The site on dual specificity phosphatase 16 posed a mixed chemical problem: lysines, arginines and histidines lay among exposed hydrophobic side chains, so a binder had to accommodate charge and cover nonpolar surface in the same small area. Every structure and binding outcome described here was computed, and none was measured.

Target sequence: MAHEMIGTQIVTESLVALLESGTEKVLLIDSRPFVEYNTSHILEAININCSKLMKRRLQQDKVLITELIQHSAKHKVDIDCNQKVVVYDQSSQDVGSLSSDCFLTVLLGKLERSFNSVHLLAGPDATEWDWLCVKCQQYLSKA

Starting design, an 88-residue minibinder: NSLREDLKRAWRRIFRAAGVSDEEIERLFEYLYRQRKENEDAYFIMLKLAEIALDKIEDDEEADRLYVEFMRNLEKFFEELEKEAENQ

Predicted structure:
């Protein structure tokens, strides 16, 4: 008996292309601890804080993933099951390598229940991170 | 009891359970409380610090109870703070 692996991974270039097109709503989720998110993060990414407490509450259905997303976004995001969800933790490369009980596995599983299109961003490594941040600033900061 | 004292009590219970000294608990709370009106991120800073402390608590059921109590008081306090700002 194996847990089904959920979601597919995408690479940094694919995410940039998606953002550049501007034709689809992307929900970008930073699944790192808050300290890392606060230090630097992709523009417009919503932090779903990696924590023992939050993993347990999600697993026990004491909080719904959509409620958590809305709260973390200060209720400025409308949830639509057809949005493309992209999750990153900066260290994971593919869904098949994830342990069954890690925060990212729990998070991806809950997201798949609420959204039709959920993807893990492979990495990015330090060089890709700098490049991605520059591109996101370029394409997302047009307000 | 005031909303400030209710929030402070919930805050103290979390940080004591996480092993922080009473002096440090009081100092941190007072610093954040003083900035409550001028720092638009004060709500989330208090929440994220409490979450860090909650992760250090070994008893999962106690951590859950403390989290629920804290969230209720945090939300109530900031709702009232927002109403005060609207009346100014």
């Amino acid at each position: 008996m194996a847990h089904e692996m959920i979601g597919t991974q995408i690479v940094t270039e694919s995410l940039v292309a998606l953002l550049e097109s501007g034709t689809e709503k992307v929900l970008l989720i930073d699944s790192r601890p808050f300290v890392e998110y606060n230090t630097s993060h992709i523009l417009e990414a919503i932090n779903i804080n990696c924590s023992k407490l939050m993993k347990r509450r999600l697993q026990q259905d004491k909080v719904l993933i959509t409620e958590l997303i809305q709260h973390s976004a200060k209720h400025k995001v409308d949830i639509d099951c057809n949005q493309k969800v992209v999750v990153y933790d900066q260290s994971s490369q593919d869904v098949g390598s994830l342990s069954s009980d890690c925060f990212l596995t729990v998070l991806l599983g809950k997201l798949e229940r609420s959204f039709n299109s959920v993807h893990l961003l492979a990495g990015p490594d330090a060089t890709e991170w700098d490049w991605l941040c520059v591109k996101c600033q370029q394409y997302l900061s047009k307000a | 009891n005031s909303l400030r004292e209710d929030l402070k009590r919930a805050w103290r219970r979390i940080f004591r359970a996480a092993g922080v000294s009473d002096e440090e608990i009081e100092r941190l709370f007072e610093y954040l409380y003083r900035q409550r009106k001028e720092n638009e991120d004060a709500y989330f800073i208090m929440l994220k610090l409490a979450e860090i402390a909650l992760d250090k608590i070994e008893d999962d059921e106690e951590a859950d109870r403390l989290y629920v109590e804290f969230m209720r008081n945090l939300e109530k306090f900031f709702e009232e703070l927002e109403k005060e700002a609207e009346n100014q």

The starting design met the target mainly through its third and fourth helices. On helix 3, F44 and K48 lay against target K74 and F34, respectively, and D55 hydrogen-bonded to the backbone of target K52 and L53. On helix 4, D60 and D64 formed salt bridges with target R56, and Y67 rested on target L53 and R57. Each variant was built from, and compared with, the best design so far, called the baseline. Substitutions always refer to the binder.

The first variant, E51->L/E75->K, was predicted to bind better than the start. Position 51 on helix 3 exchanged a hydrogen bond to target N49 for light contact with target S51 and M54, and binder K48 picked up bonds to target N47 and N49. On helix 4, K75 packed against and hydrogen-bonded to target H71, which the glutamate had only grazed. Either substitution could have been responsible, and both entered the baseline.

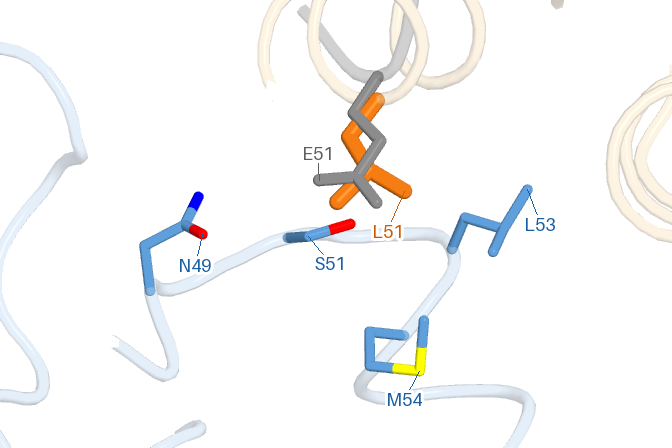
E51->L near target N49, S51, L53 and M54, with the old side chain gray, the new one orange and target residues blue. Each close-up shows one of several predicted models, with close polar atoms joined by dashes; the text goes by what most predictions agree on, which may be fewer bonds.

With K48->R/V68->A, computed binding went down. The arginine stayed on target F34 and reached the backbone of target S72 but lost the bond to target N49, while A68 on helix 4 gave up a faint contact with target R57. These modest shifts did not clearly explain the decline, and the baseline stood.

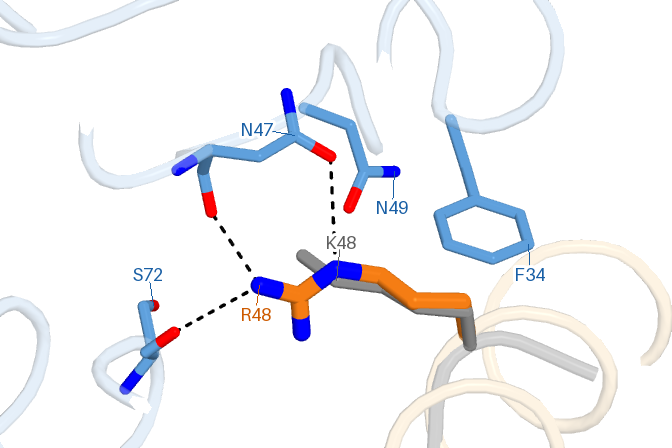
K48->R with target F34, N47, N49 and S72.

E40->D/K48->M/D60->L underperformed by a wide margin in silico. The loop acid at 40 switched its salt bridge from target K74 to K76. M48 and L60 still packed on target F34 and R56, respectively, but lost their polar bonds, and binder D64 also let go of target R56. Nonpolar contact apparently made a poor replacement for those interactions.

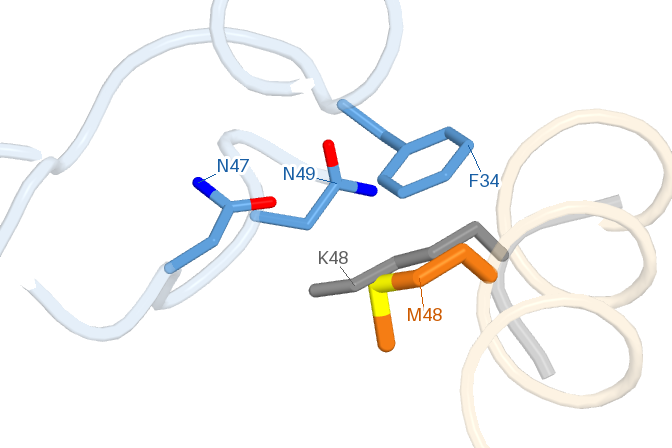
K48->M with target F34, N47 and N49.

D60->E/Y67->N was predicted to bind far worse. No reliable complex emerged, so only the former contacts could be examined. Glutamate kept the charge that had paired with target R56 but lengthened its reach, and asparagine lacked the ring that had covered target L53, M54 and R57. Either might have disturbed the seating of helix 4.

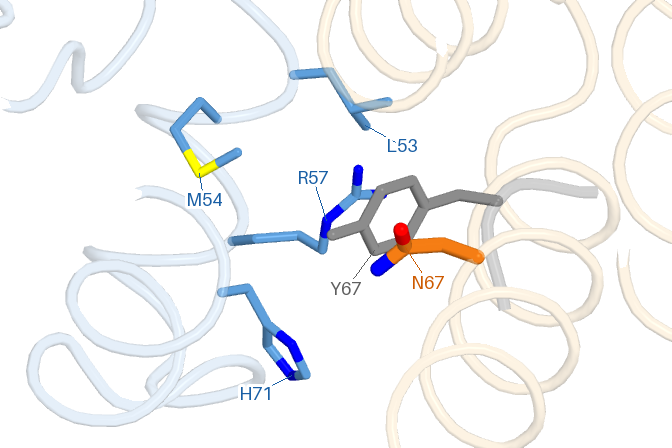
Y67->N with target L53, M54, R57 and H71.

For F44->E/K48->T/D55->Q, computed binding fell steeply. The binder could not be placed with confidence. In the baseline, F44 had lain along target S72, A73 and K74, K48 had bonded to target N47 and N49, and D55 had held target S51, K52 and L53. With so much of helix 3's contact face altered, no single cause could be assigned.

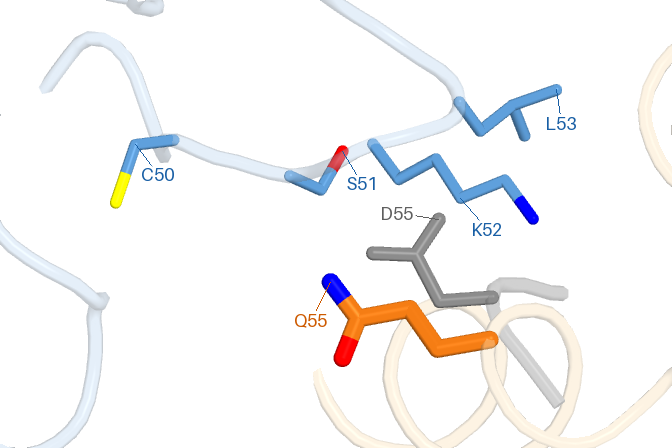
D55->Q with target C50, S51, K52 and L53.

K48->M/Y67->F was predicted to bind worse. Methionine again packed on target F34 without lysine's hydrogen bonds. Phenylalanine retained target L53 and R57 but lost M54, and the salt bridge from binder D64 to target R57 disappeared. The complex persisted, suggesting that a ring could do much of the work at 67.

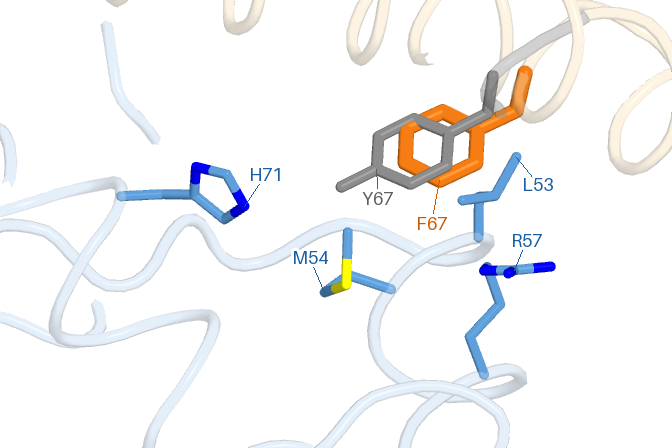
Y67->F with target L53, M54, R57 and H71.

I57->W/Y67->M fell far below the baseline in silico. Its docking was too uncertain to yield contacts. Tryptophan added bulk to the loop between helices 3 and 4, beside target K52, while flexible methionine replaced the flat ring over target L53, M54 and R57. Hydrophobicity alone may have been insufficient at 67, although the loop change could also have been at fault.

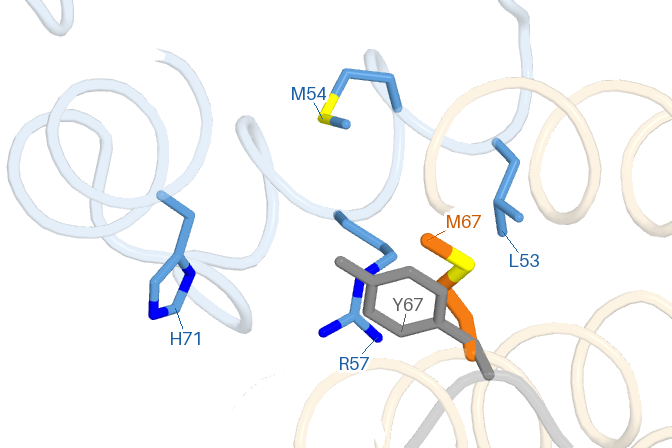
Y67->M with target L53, M54, R57 and H71.

With L47->F/L81->V, computed binding went up. On helix 3, F47 packed against target H71, which leucine had scarcely reached, and binder F44 gained contact with target Y37 while leaving A73. Position 81 had no stable target contact in either form. An aromatic ring against the histidine was therefore the likelier explanation, though it was not tested alone. Both substitutions were carried forward.

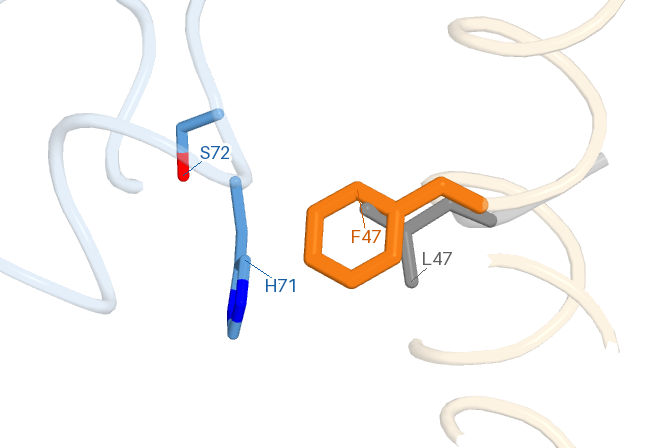
L47->F with target H71 and S72.

I45->Y/D55->T/V68->D underperformed the new baseline in silico. Y45 gained packing on target F34 and a hydrogen bond to target N38, and D68 formed a salt bridge with target R57. However, T55 merely brushed target S51 and lost the bonds to the backbone of target K52 and L53, and neighboring binder contacts loosened. A carboxylate is well suited to accepting hydrogen bonds from backbone amides, and its loss probably outweighed the additions.

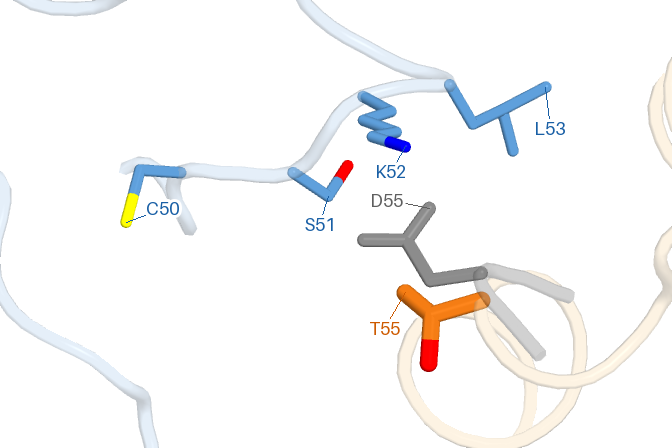
D55->T with target C50, S51, K52 and L53.

The variant F47->I/D60->P/M71->K was predicted to bind worse. I47 no longer held target H71, and K71 on helix 4 only skimmed it, where methionine had packed. Proline, lacking both a charge and a backbone NH, touched target R56 without bonding to it, and binder D64 lost its bridge to that arginine. Weakening at either patch could account for the result.

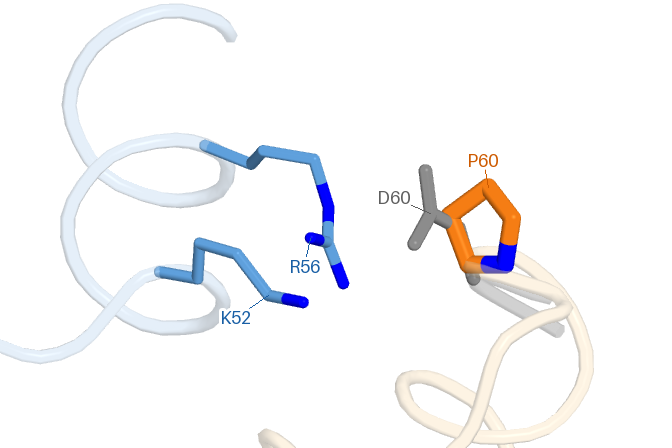
D60->P with target K52 and R56.

L54->M/D64->H sent computed binding sharply down. No trustworthy binding mode remained. L54 on helix 3 had packed on target L53, and D64 had paired with target R56, R57 and K62. A largely neutral histidine would be a poor partner for that basic cluster, though the methionine may have contributed too.

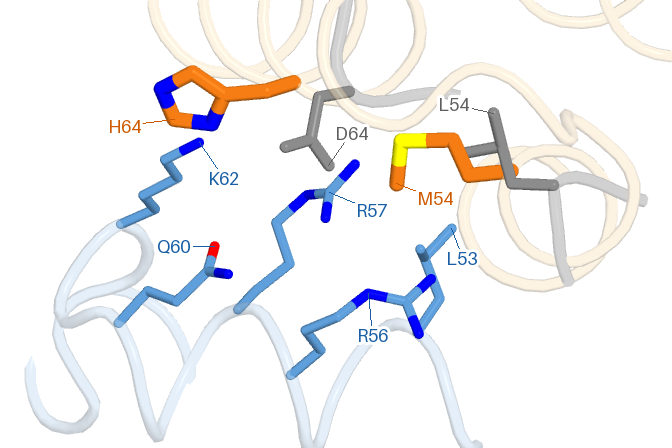
L54->M/D64->H with target L53, R56, R57, Q60 and K62.

Predicted binding was far worse for D60->Y/Y67->Q. The complex was again poorly defined. The variant removed the acid facing target R56 together with the ring over target L53, M54 and R57, and plausibly deprived helix 4 of both electrostatic and packing support.

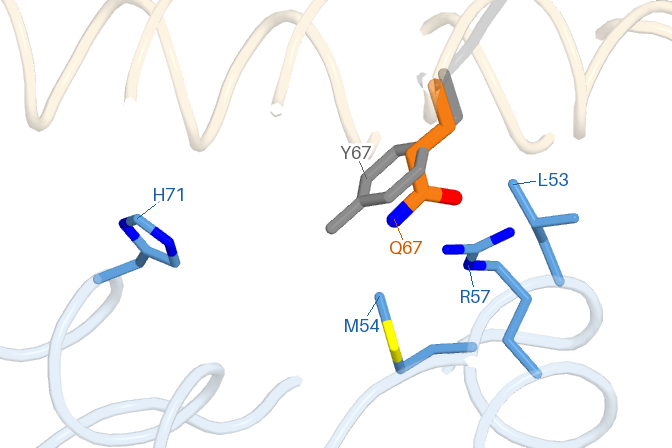
Y67->Q with target L53, M54, R57 and H71.

K48->R/D60->S underperformed in silico. Arginine kept its hold on target F34 and N47, trading the bond to target N49 for contact with S72. The short, neutral S60 hardly reached target R56, and binder I57 lost its backbone bond to target K52. The larger contact losses lay around position 60, making serine the more likely cause.

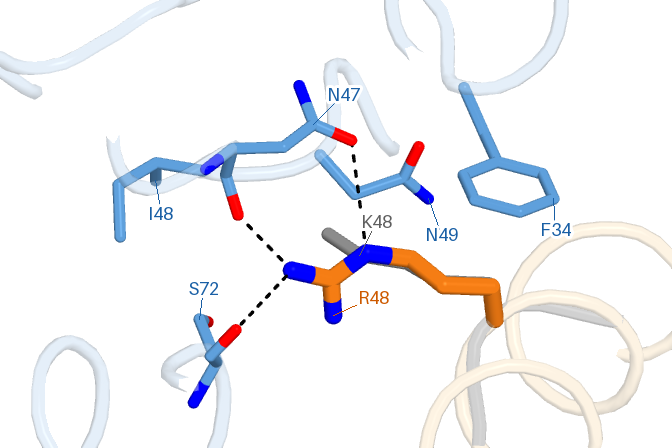
K48->R with target F34, N47, I48, N49 and S72.

Computed binding dropped heavily with K48->D/D64->S. No dependable arrangement of the chains was found. Aspartate at 48 reversed the charge and removed the long aliphatic stem that had lain on target F34, while serine at 64 could not form salt bridges to the target's basic cluster. Both were credible causes.

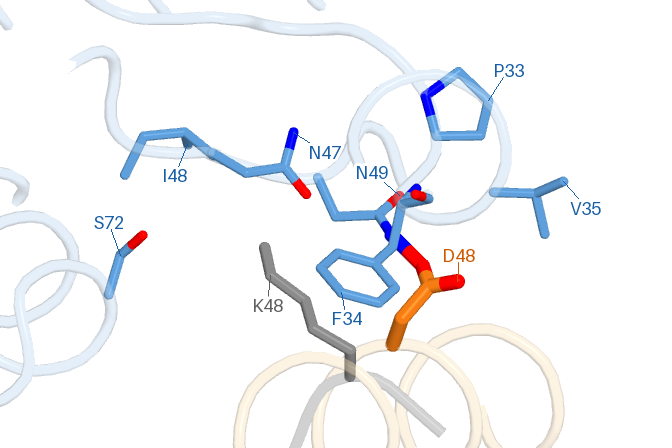
K48->D with target P33, F34, V35, N47, I48, N49 and S72.

L51->I/D55->S was predicted to bind much worse. The binder's position was left unresolved. L51 had only lightly touched target M54, whereas D55 had bonded closely with target S51, K52 and L53. Loss of the aspartate seemed the stronger explanation, although a beta-branched isoleucine might also have strained helix 3.

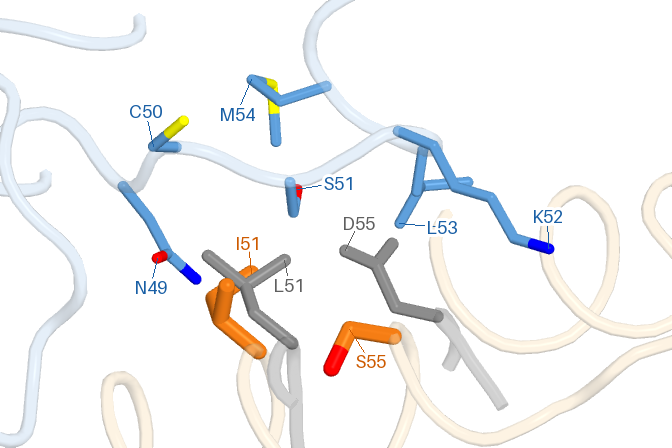
L51->I/D55->S with target N49, C50, S51, K52, L53 and M54.

In silico, I57->M/D60->G underperformed severely. No convincing complex was obtained. I57 had bonded to target K52 through its backbone, and D60 had engaged target R56 through both backbone and side chain. Glycine removed the charge and may also have loosened the start of helix 4.

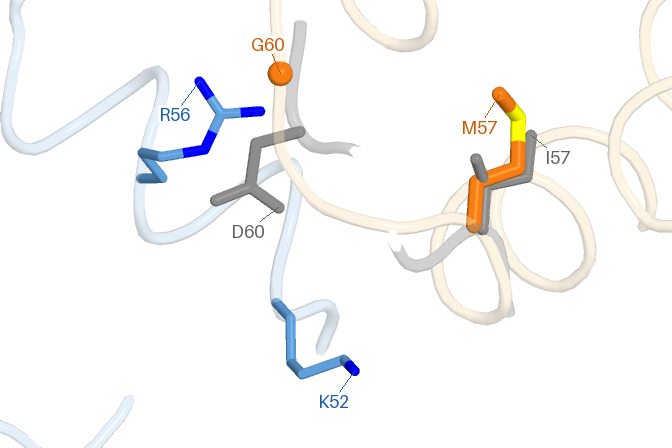
I57->M/D60->G with target K52 and R56.

Y43->K/F44->S/L74->F outperformed the baseline in silico. Neither 43 nor 74 contacted the target steadily before or after. Serine at 44 gave up the ring's packing on target F34, Y37, S72 and K74, leaving only glancing contacts. Binder F47 gained target L68, and binder K48 moved its hydrogen bonding from target N47 and N49 to the backbone of target S72. The smaller residue may have let helix 3 settle differently, but the contacts did not establish a cause. All three substitutions joined the baseline.

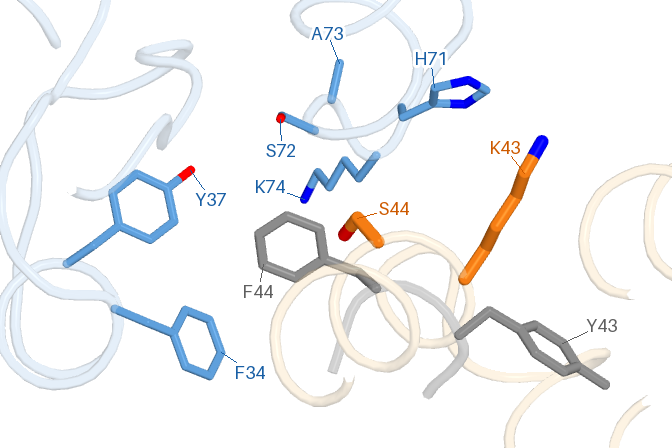
F44->S, from the variant also carrying Y43->K, with target F34, Y37, H71, S72, A73 and K74.

D41->V/K48->R/D64->E left computed binding essentially unchanged. V41 on helix 3 lost the salt bridge to target K74, R48 bonded to target N47 in place of S72, and E64 paired with target R57 and K62 in place of R56. Keeping the charges at 48 and 64 apparently preserved similar interactions, although gains and losses may have cancelled. The variant was not adopted.

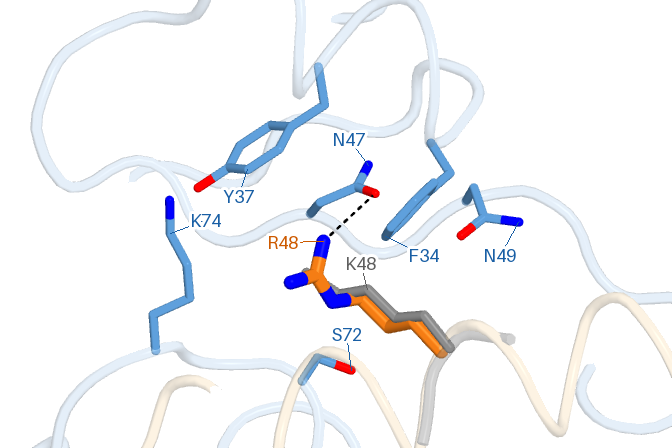
K48->R with target F34, Y37, N47, N49, S72 and K74.

The best design overall thus combined Y43->K/F44->S/L47->F/E51->L/L74->F/E75->K/L81->V. It had a confidently modelled interface and was predicted to bind far better than the start.

Final design: NSLREDLKRAWRRIFRAAGVSDEEIERLFEYLYRQRKENEDAKSIMFKLALIALDKIEDDEEADRLYVEFMRNFKKFFEEVEKEAENQ

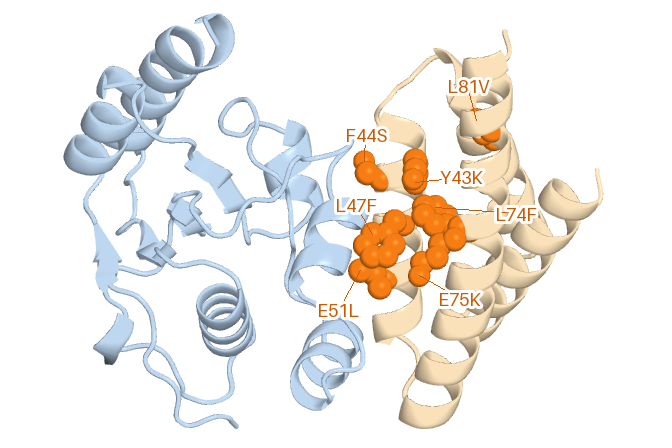
The final complex, with the target pale blue, the binder pale orange and side chains that differ from the start as orange spheres.

The predictions favored a binder that set acids and hydrophobic side chains against separate parts of this target, with the caveat that no substitution was tested alone. The preferred acids were D55, against target S51 and the backbone of K52 and L53, and D60, against target R56; every variant replacing either had lower computed binding. Position 64 needed a carboxylate facing the target's basic cluster, and glutamate appeared tolerable there.

For packing, the predictions favored Y67 over target L53, M54 and R57, an aromatic F47 against target L68 and H71, and M71 on the same histidine. Binder L51 and L54 covered target M54 and L53, respectively, while binder I45, L49 and I52 gathered around target F34. Position 48 suited a long basic side chain, preferably lysine, able to lie on target F34 and donate a hydrogen bond nearby. A large ring at 44 was dispensable. The changes to avoid, by these predictions, were removing the acids at 55, 60 or 64, placing a nonaromatic residue at 67, and making 48 neutral or acidic.